The target is ribosomal protein S18 acetylase RimI from Microbacterium: MSPVLVRAATPDDSRCIANVHVISWRESHAGHVPDALSDLLDVELAASRWAARLRGETPPDAERLGDAWVALRANRIVGFSSAGPARDADLAGKVSELYALYVIAAHHGTGVGAALLDAALGSGAASLWVLADNPRARAFYGKHGFVPDGVTRRDDRWGGPLHEVRLRREDRPRRGQTSPCR

The starting nanobody, numbered sequentially along its chain, is: QVQLQESGGGLVQAGGSLRLTCALSERPFGAYLLGWFRQPPGKEREFVASLNIYSGKTHYTDSVKGRFTISRDNAENTLYLQMNSLKTEDTAVYYCAAFRDPESNSVLPPQYWGQGTQVTVSS

Predicted structure:
Amino acid sequence: MSPVLVRAATPDDSRCIANVHVISWRESHAGHVPDALSDLLDVELAASRWAARLRGETPPDAERLGDAWVALRANRIVGFSSAGPARDADLAGKVSELYALYVIAAHHGTGVGAALLDAALGSGAASLWVLADNPRARAFYGKHGFVPDGVTRRDDRWGGPLHEVRLRREDRPRRGQTSPCR
Amino acid sequence: QVQLQESGGGLVQAGGSLRLTCALSERPFGAYLLGWFRQPPGKEREFVASLNIYSGKTHYTDSVKGRFTISRDNAENTLYLQMNSLKTEDTAVYYCAAFRDPESNSVLPPQYWGQGTQVTVSS
Repeated sequence: MSPVLVRAATPDDSRCIANVHVISWRESHAGHVPDALSDLLDVELAASRWAARLRGETPPDAERLGDAWVALRANRIVGFSSAGPARDADLAGKVSELYALYVIAAHHGTGVGAALLDAALGSGAASLWVLADNPRARAFYGKHGFVPDGVTRRDDRWGGPLHEVRLRREDRPRRGQTSPCR
Repeated sequence: QVQLQESGGGLVQAGGSLRLTCALSERPFGAYLLGWFRQPPGKEREFVASLNIYSGKTHYTDSVKGRFTISRDNAENTLYLQMNSLKTEDTAVYYCAAFRDPESNSVLPPQYWGQGTQVTVSS
């Protein structure tokens, strides 16, 4: 298996990121998200938005998004991640948020997700939102120290239920740091 | 931040028609989806119709298909809901809304809402 390379995303990556985003988002959420919302993600529109984000352009009604990373195997983008300051009011100024982490299905369970997570967050405290009925994603984040913090959100107004849970991770000790005395 | 204001509600007999209008304060920067929702008496707000402003795709809840049409006038910054063959079950406060693309891992899009306009369908 070719080694994974993770690097900062550039504007030239925008189309490949958009393809991974839309395809992987749909695969992860098929049957769990109403059609009206699944049609929001359009590859052409996502590519345009990613290009603008990566050039540092901020729409008038949008927050500046954080950094993004791409994972490559055999010179192909197979995944990406994005992180920045937490956007929830109760976490603002306190922790980072993982905004996105997507890996194409052929590369699941091969270490790509872990590499993208590490690039985006390092060992730092963070939060994220995930669909409650996404067991693969929840298992992955659980392996990396994320646990539910008791905050959820729900919206049934779209012709079907949407239920998301917030997961949190605390700062992790760096290897070799001394633990407090027991 | 975009501001939305509904108008065109009122009292109408079953079988009649109304056209709701939603004025947006400016072009909906960052918004991908415009929509109409309604809150029937004693019920929660529910989806009625949506329009993707870039693709032109529309979606309708089943109970209004063939009777309601969502449309917009880009030059006037206006969203419409044409409601034909109205039924008493269509009685509700109608809200227009604008939605940005979903956040990354989150599937719940950031949203902006109007104040609502009452539609009452009498038998």

Every structure and outcome here comes from a model's prediction, not from an experiment.

The first candidate changes L to Y at position 108, in CDR3. For this variant, binding to the target probably deteriorates. The leucine rests against the target's strand residues R153, D155, L162 and E164. The tyrosine variant cannot be placed reliably, but a broad, rigid ring may fit that surface poorly.

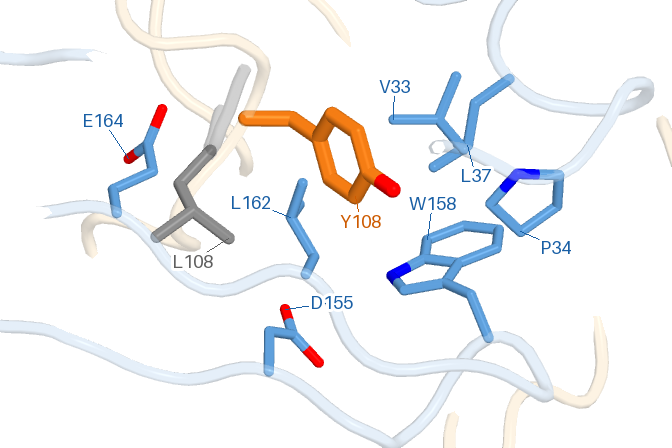
L to Y at position 108 near target D155, L162 and E164, with the old side chain gray, the new one orange and target residues blue. Throughout, dashed lines are the polar contacts of just the one model drawn; the text counts only contacts that most of the models share.

Next comes D to E at position 101, also in CDR3. Here the substitution is predicted to keep binding steady. Glutamate preserves the salt bridge to target R49 and reaches target A46, while the binder's R100 ends up near the like charge of R49. A longer acid seems to offer no net advantage, so the starting design remains the baseline.

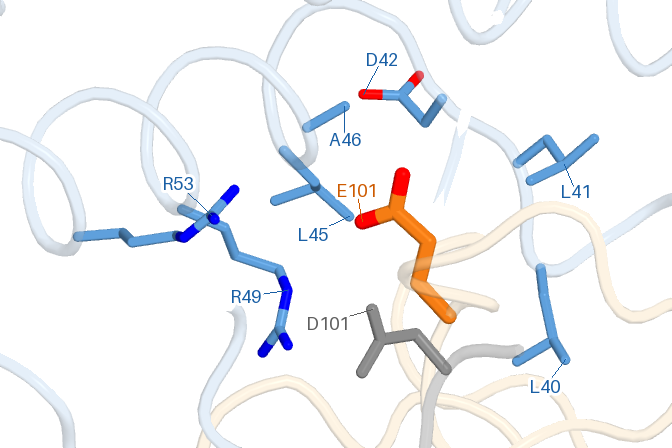
D to E at position 101, with target A46, R49 and R53.

The next candidate combines Y to L at position 54, P to M at 109 and Q to D at 111. Predicted affinity goes down. In the baseline, Y54 of CDR2 leans on target L45, P109 touches target L40, and Q111 hydrogen-bonds to target R157. No dependable arrangement emerges for the variant, and the loss cannot be assigned to one substitution.

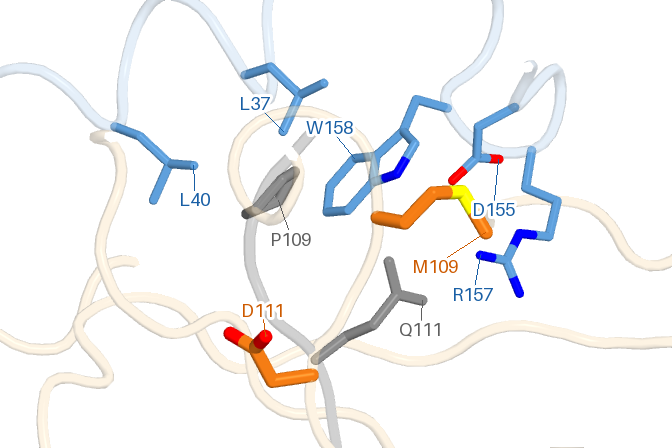
P to M at position 109 and Q to D at 111, overlaid on the earlier pose near target L40, R157 and W158.

With Y to D at position 54, F to H at 99 and N to Y at 105, binding probably weakens. The binder's Y54 and F99 normally meet target L45 and W158, and polar replacements may suit those partners less well. Its N105 pairs backbone to backbone with target Y99 and hydrogen-bonds to target Y141 and the L101 backbone, a network a large ring could disrupt. How the variant sits is uncertain, so these are inferences.

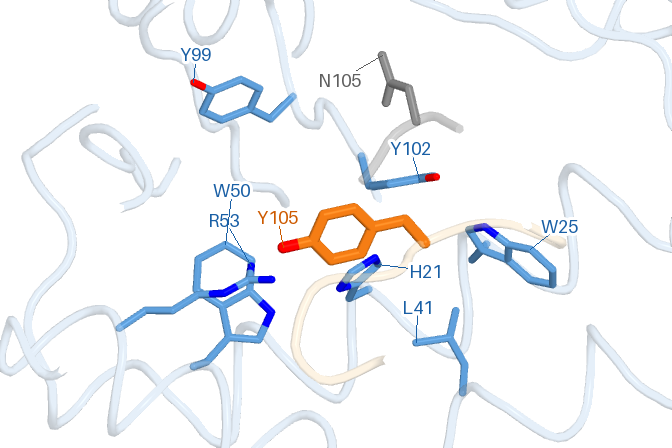
N to Y at position 105, overlaid on the earlier pose among target W25, Y99 and Y102.

Another candidate carries Y to R at position 32, S to D at 104 and S to Y at 106. This combination is expected to lower binding. Y32, in CDR1, covers target L40 and L45. S104 nestles against target Y99 and A100, and S106 hydrogen-bonds to target R153 and E164. Added charge or bulk could upset any of these, but the modelled complex is too uncertain to say which.

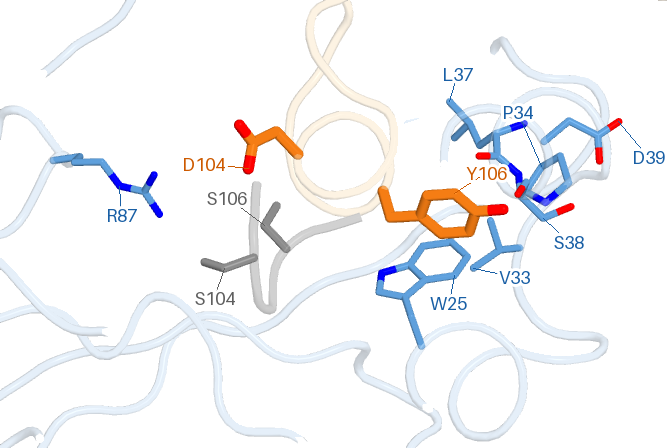
S to Y at position 106 and S to D at 104, overlaid on the earlier pose near target W25, L37 and R87.

Then come D to L at position 101 and S to T at 104. Predicted affinity goes up, and this becomes the baseline. The leucine gives up the salt bridge but lies against target L41 and R49. The threonine stays on target Y99, without serine's A100 contact or backbone hydrogen bond to Y102. Nonpolar contact may more than repay the lost charge pair, though neither substitution is tested alone.

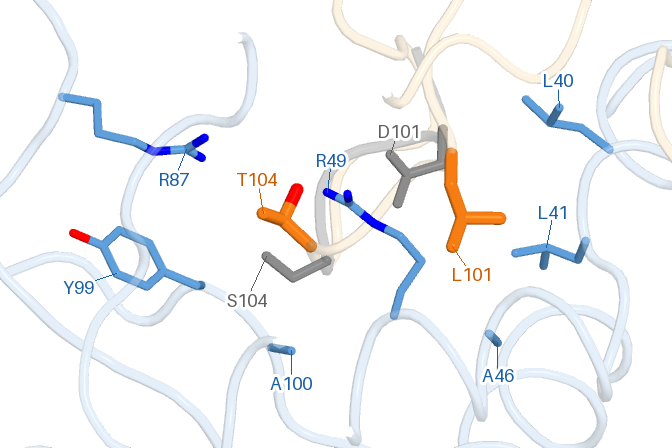
D to L at position 101 and S to T at 104, with target L41, R49 and Y99.

For the candidate with R to W at position 100 and P to V at 102, binding probably deteriorates. Tryptophan removes a positive charge near target R49 and touches target A62, while valine leaves proline's contact with target L40 and only grazes H21. Losing that contact, or proline's restraint on CDR3, may outweigh the relief of repulsion.

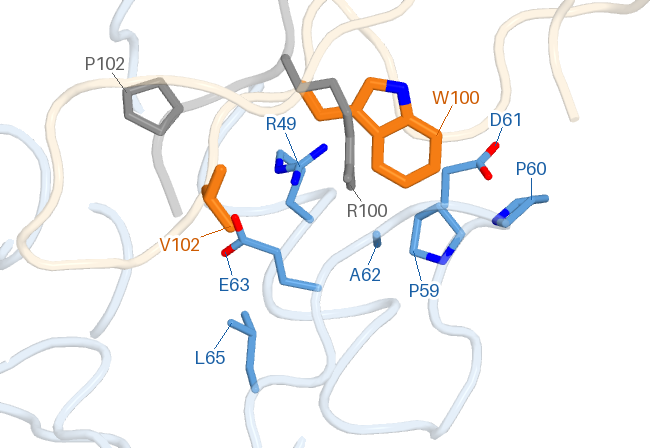
R to W at position 100 and P to V at 102, with target R49, D61 and A62.

The following candidate has N to F at position 105 and L to K at 108. Here the pair is predicted to lower binding sharply, and the model finds no convincing placement. Phenylalanine cannot make asparagine's side-chain hydrogen bonds, and lysine brings a positive charge toward target R153. Both candidates with a ring at 105 fare poorly, which suggests the asparagine matters, although each carries other changes.

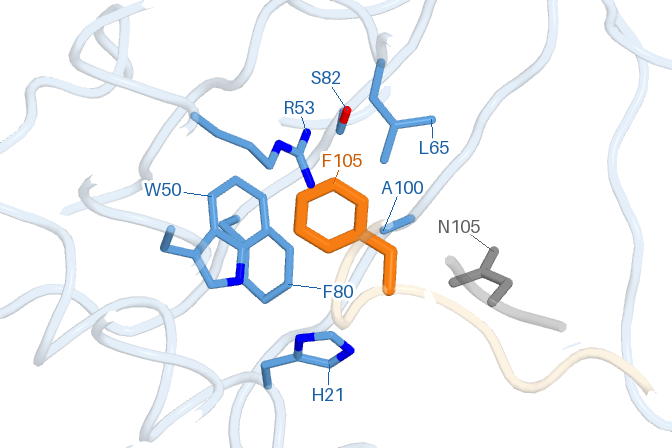
N to F at position 105, overlaid on the earlier pose among target H21, W50 and A100.

With F to Y at position 29, Y to V at 32 and L to I at 108, predicted affinity stays about the same. The ring at 29, in CDR1, remains against target P59, P60 and D61 but loses a backbone hydrogen bond. Valine trades tyrosine's contacts with target L45 and R49 for L40, and isoleucine keeps leucine's partners except L162. These positions seem to allow some latitude, but the substitutions are not retained.

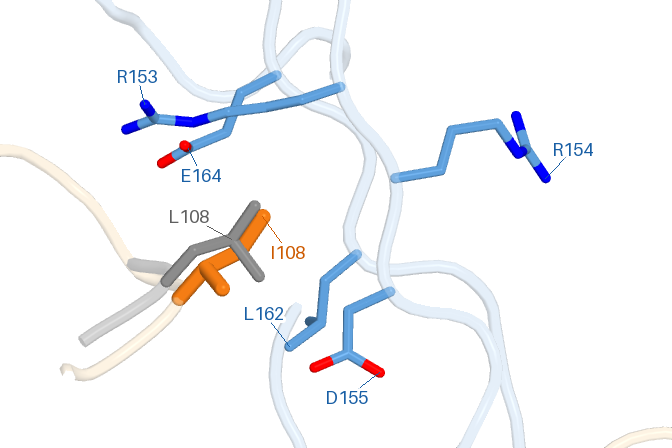
L to I at position 108, with target R153, D155 and E164.

For F to Y at position 99 alone, binding probably worsens. The tyrosine keeps target W158 and adds L37 and L40, but the binder's V107 and P109 lose their contacts with target V33 and L37, respectively. A hydroxyl may be costly to bury in this hydrophobic patch, or may displace its neighbors.

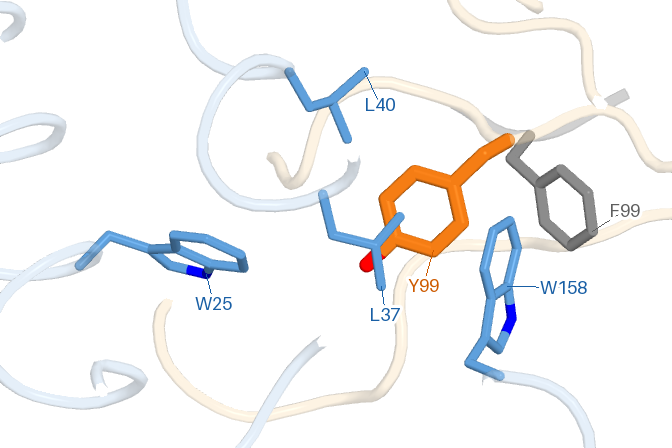
F to Y at position 99, with target L37, L40 and W158.

Next are F to L at position 29 and G to L at 30. Here binding is predicted to hold roughly steady, and the baseline stands. Residue 29 lets go of the target's P59 to D61 stretch, while the leucine at 30 settles against D61, which glycine only brushed. Either the changes offset each other or this edge contributes little.

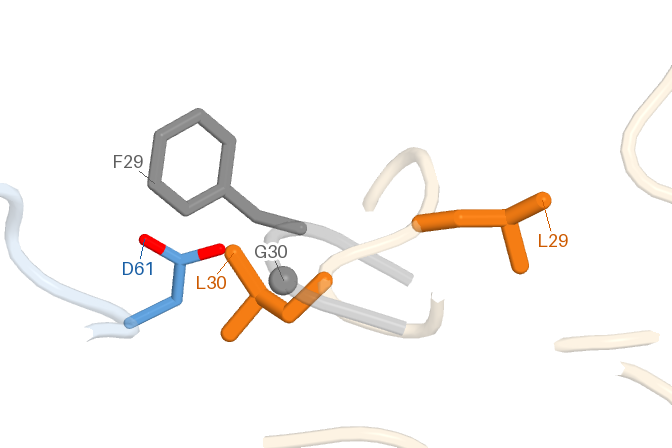
F to L at position 29 and G to L at 30 beside target D61, with the old binder overlaid on the new pose.

With S to P at position 106, predicted affinity falls. Proline still touches target R153 but loses serine's hydrogen bonds to R153 and E164, and the binder's L108 slips off R153 too. Those charged partners appear to favor a small hydroxyl group, and proline may also strain the loop.

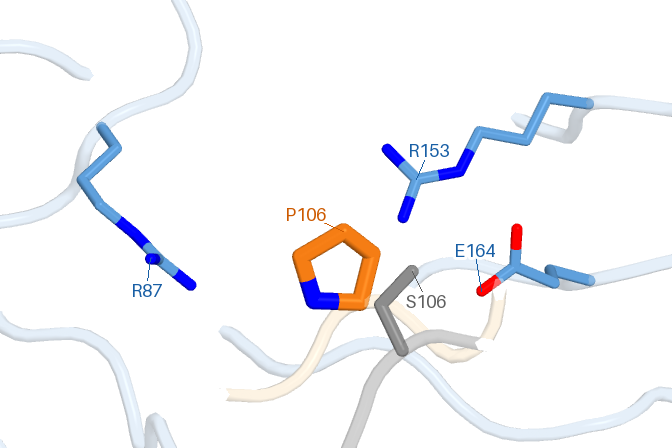
S to P at position 106, with target R87, R153 and E164.

For P to I at position 110, in CDR3, binding probably improves, giving a new baseline. Proline has no lasting contact, and isoleucine merely skims target E63. Elsewhere the binder's L101 gains target W25 and its Y54 gains target D42, while other contacts with L40, L45 and R49 lapse. Direct contact hardly explains the gain, which may come from letting the loop resettle.

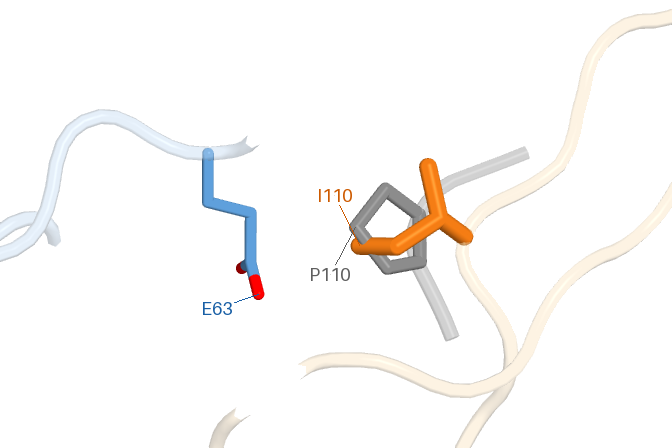
P to I at position 110, beside target E63.

The next candidate brings A to S at position 31, E to L at 103 and L to R at 108. Together they are predicted to raise binding, and all are carried forward. In the baseline, E103 forms a salt bridge with target R49 but sits near the like-charged E63. Leucine removes that repulsion, keeps a backbone hydrogen bond to E63 and fits against target H21, R49, W50 and L65. Serine at 31 touches the target only lightly, and arginine at 108 loses target L162 and E164 while staying beside the positive R153. Position 103 is the likeliest source of the gain, but it is not isolated.

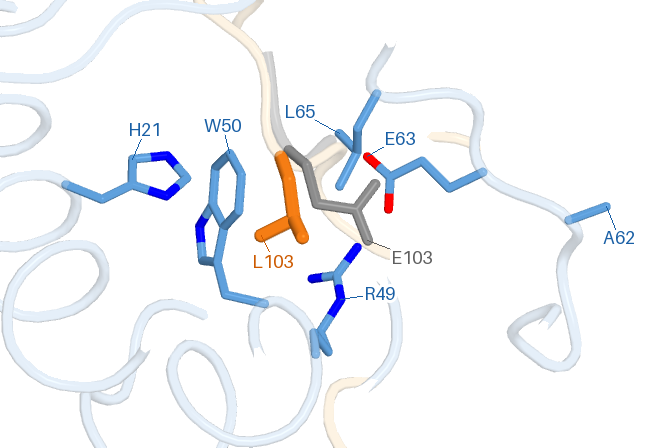
E to L at position 103, among target H21, R49, W50, E63 and L65.

With F to D at position 29 and L to G at 33, both in CDR1, predicted affinity goes up, and both are kept. Residue 29 by now has no stable target contact in either form. Glycine gives up leucine's contacts with target A36 and W158 and scarcely reaches L40, but the binder's F47 now meets A36 and its F99 meets L37 and L40. Removing the side chain may let these rings seat better, though the aspartate could also contribute.

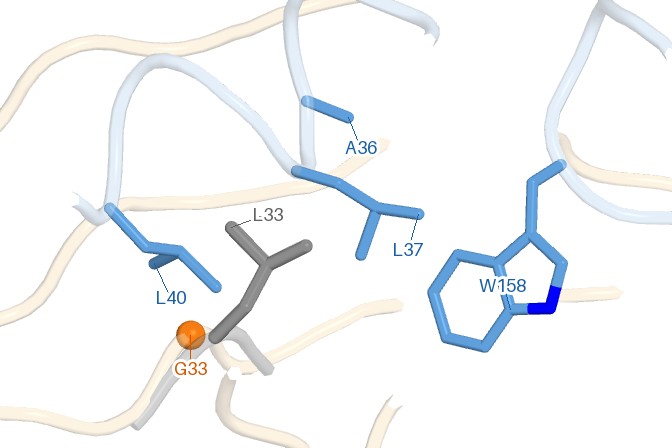
L to G at position 33, with target A36, L37, L40 and W158.

This is the best design of the run, with a confidently modelled interface and predicted binding far better than at the start: QVQLQESGGGLVQAGGSLRLTCALSERPDGSYGLGWFRQPPGKEREFVASLNIYSGKTHYTDSVKGRFTISRDNAENTLYLQMNSLKTEDTAVYYCAAFRLPLTNSVRPIQYWGQGTQVTVSS

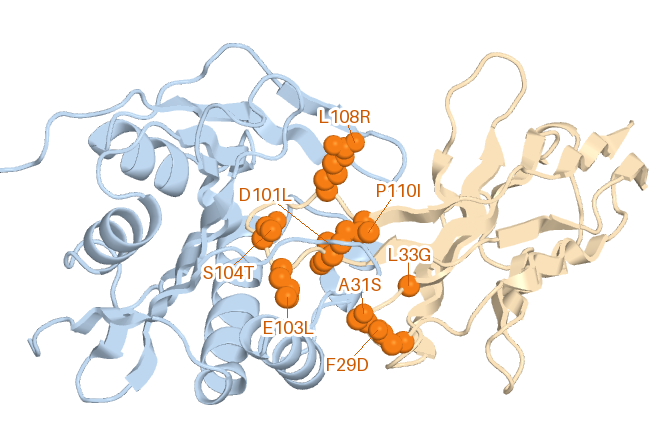
The final complex, with the target pale blue, the binder pale orange and side chains that differ from the start as orange spheres.

Against this target, the predictions favor a CDR3 that combines hydrophobic side chains with well-placed hydrogen bonds. The best design has phenylalanine at 99 against target L37, L40 and W158, leucine at 101 against W25, L37, L40 and L41, and leucine at 103 against H21, R49, W50 and R53. Its polar anchors are N105, bonded to target Y99, L101 and Y141, and S106, bonded to R153 and E164, with V107 alongside against target H29, V33 and L162. The framework's F37, F47 and W113 cradle the target's R157 and W158 loop, while Y54 and H59 of CDR2 contact the D35 to L45 stretch.

The models also favor isoleucine over proline at 110 and accommodate glycine at 33, and they do not require acids at 101 or 103 despite the nearby target arginines. They disfavor tyrosine at 99 or 108 and proline at 106. With less certainty, because other substitutions accompanied them, they also argue against rings at 105 and against replacing the binder's Y54 or P102.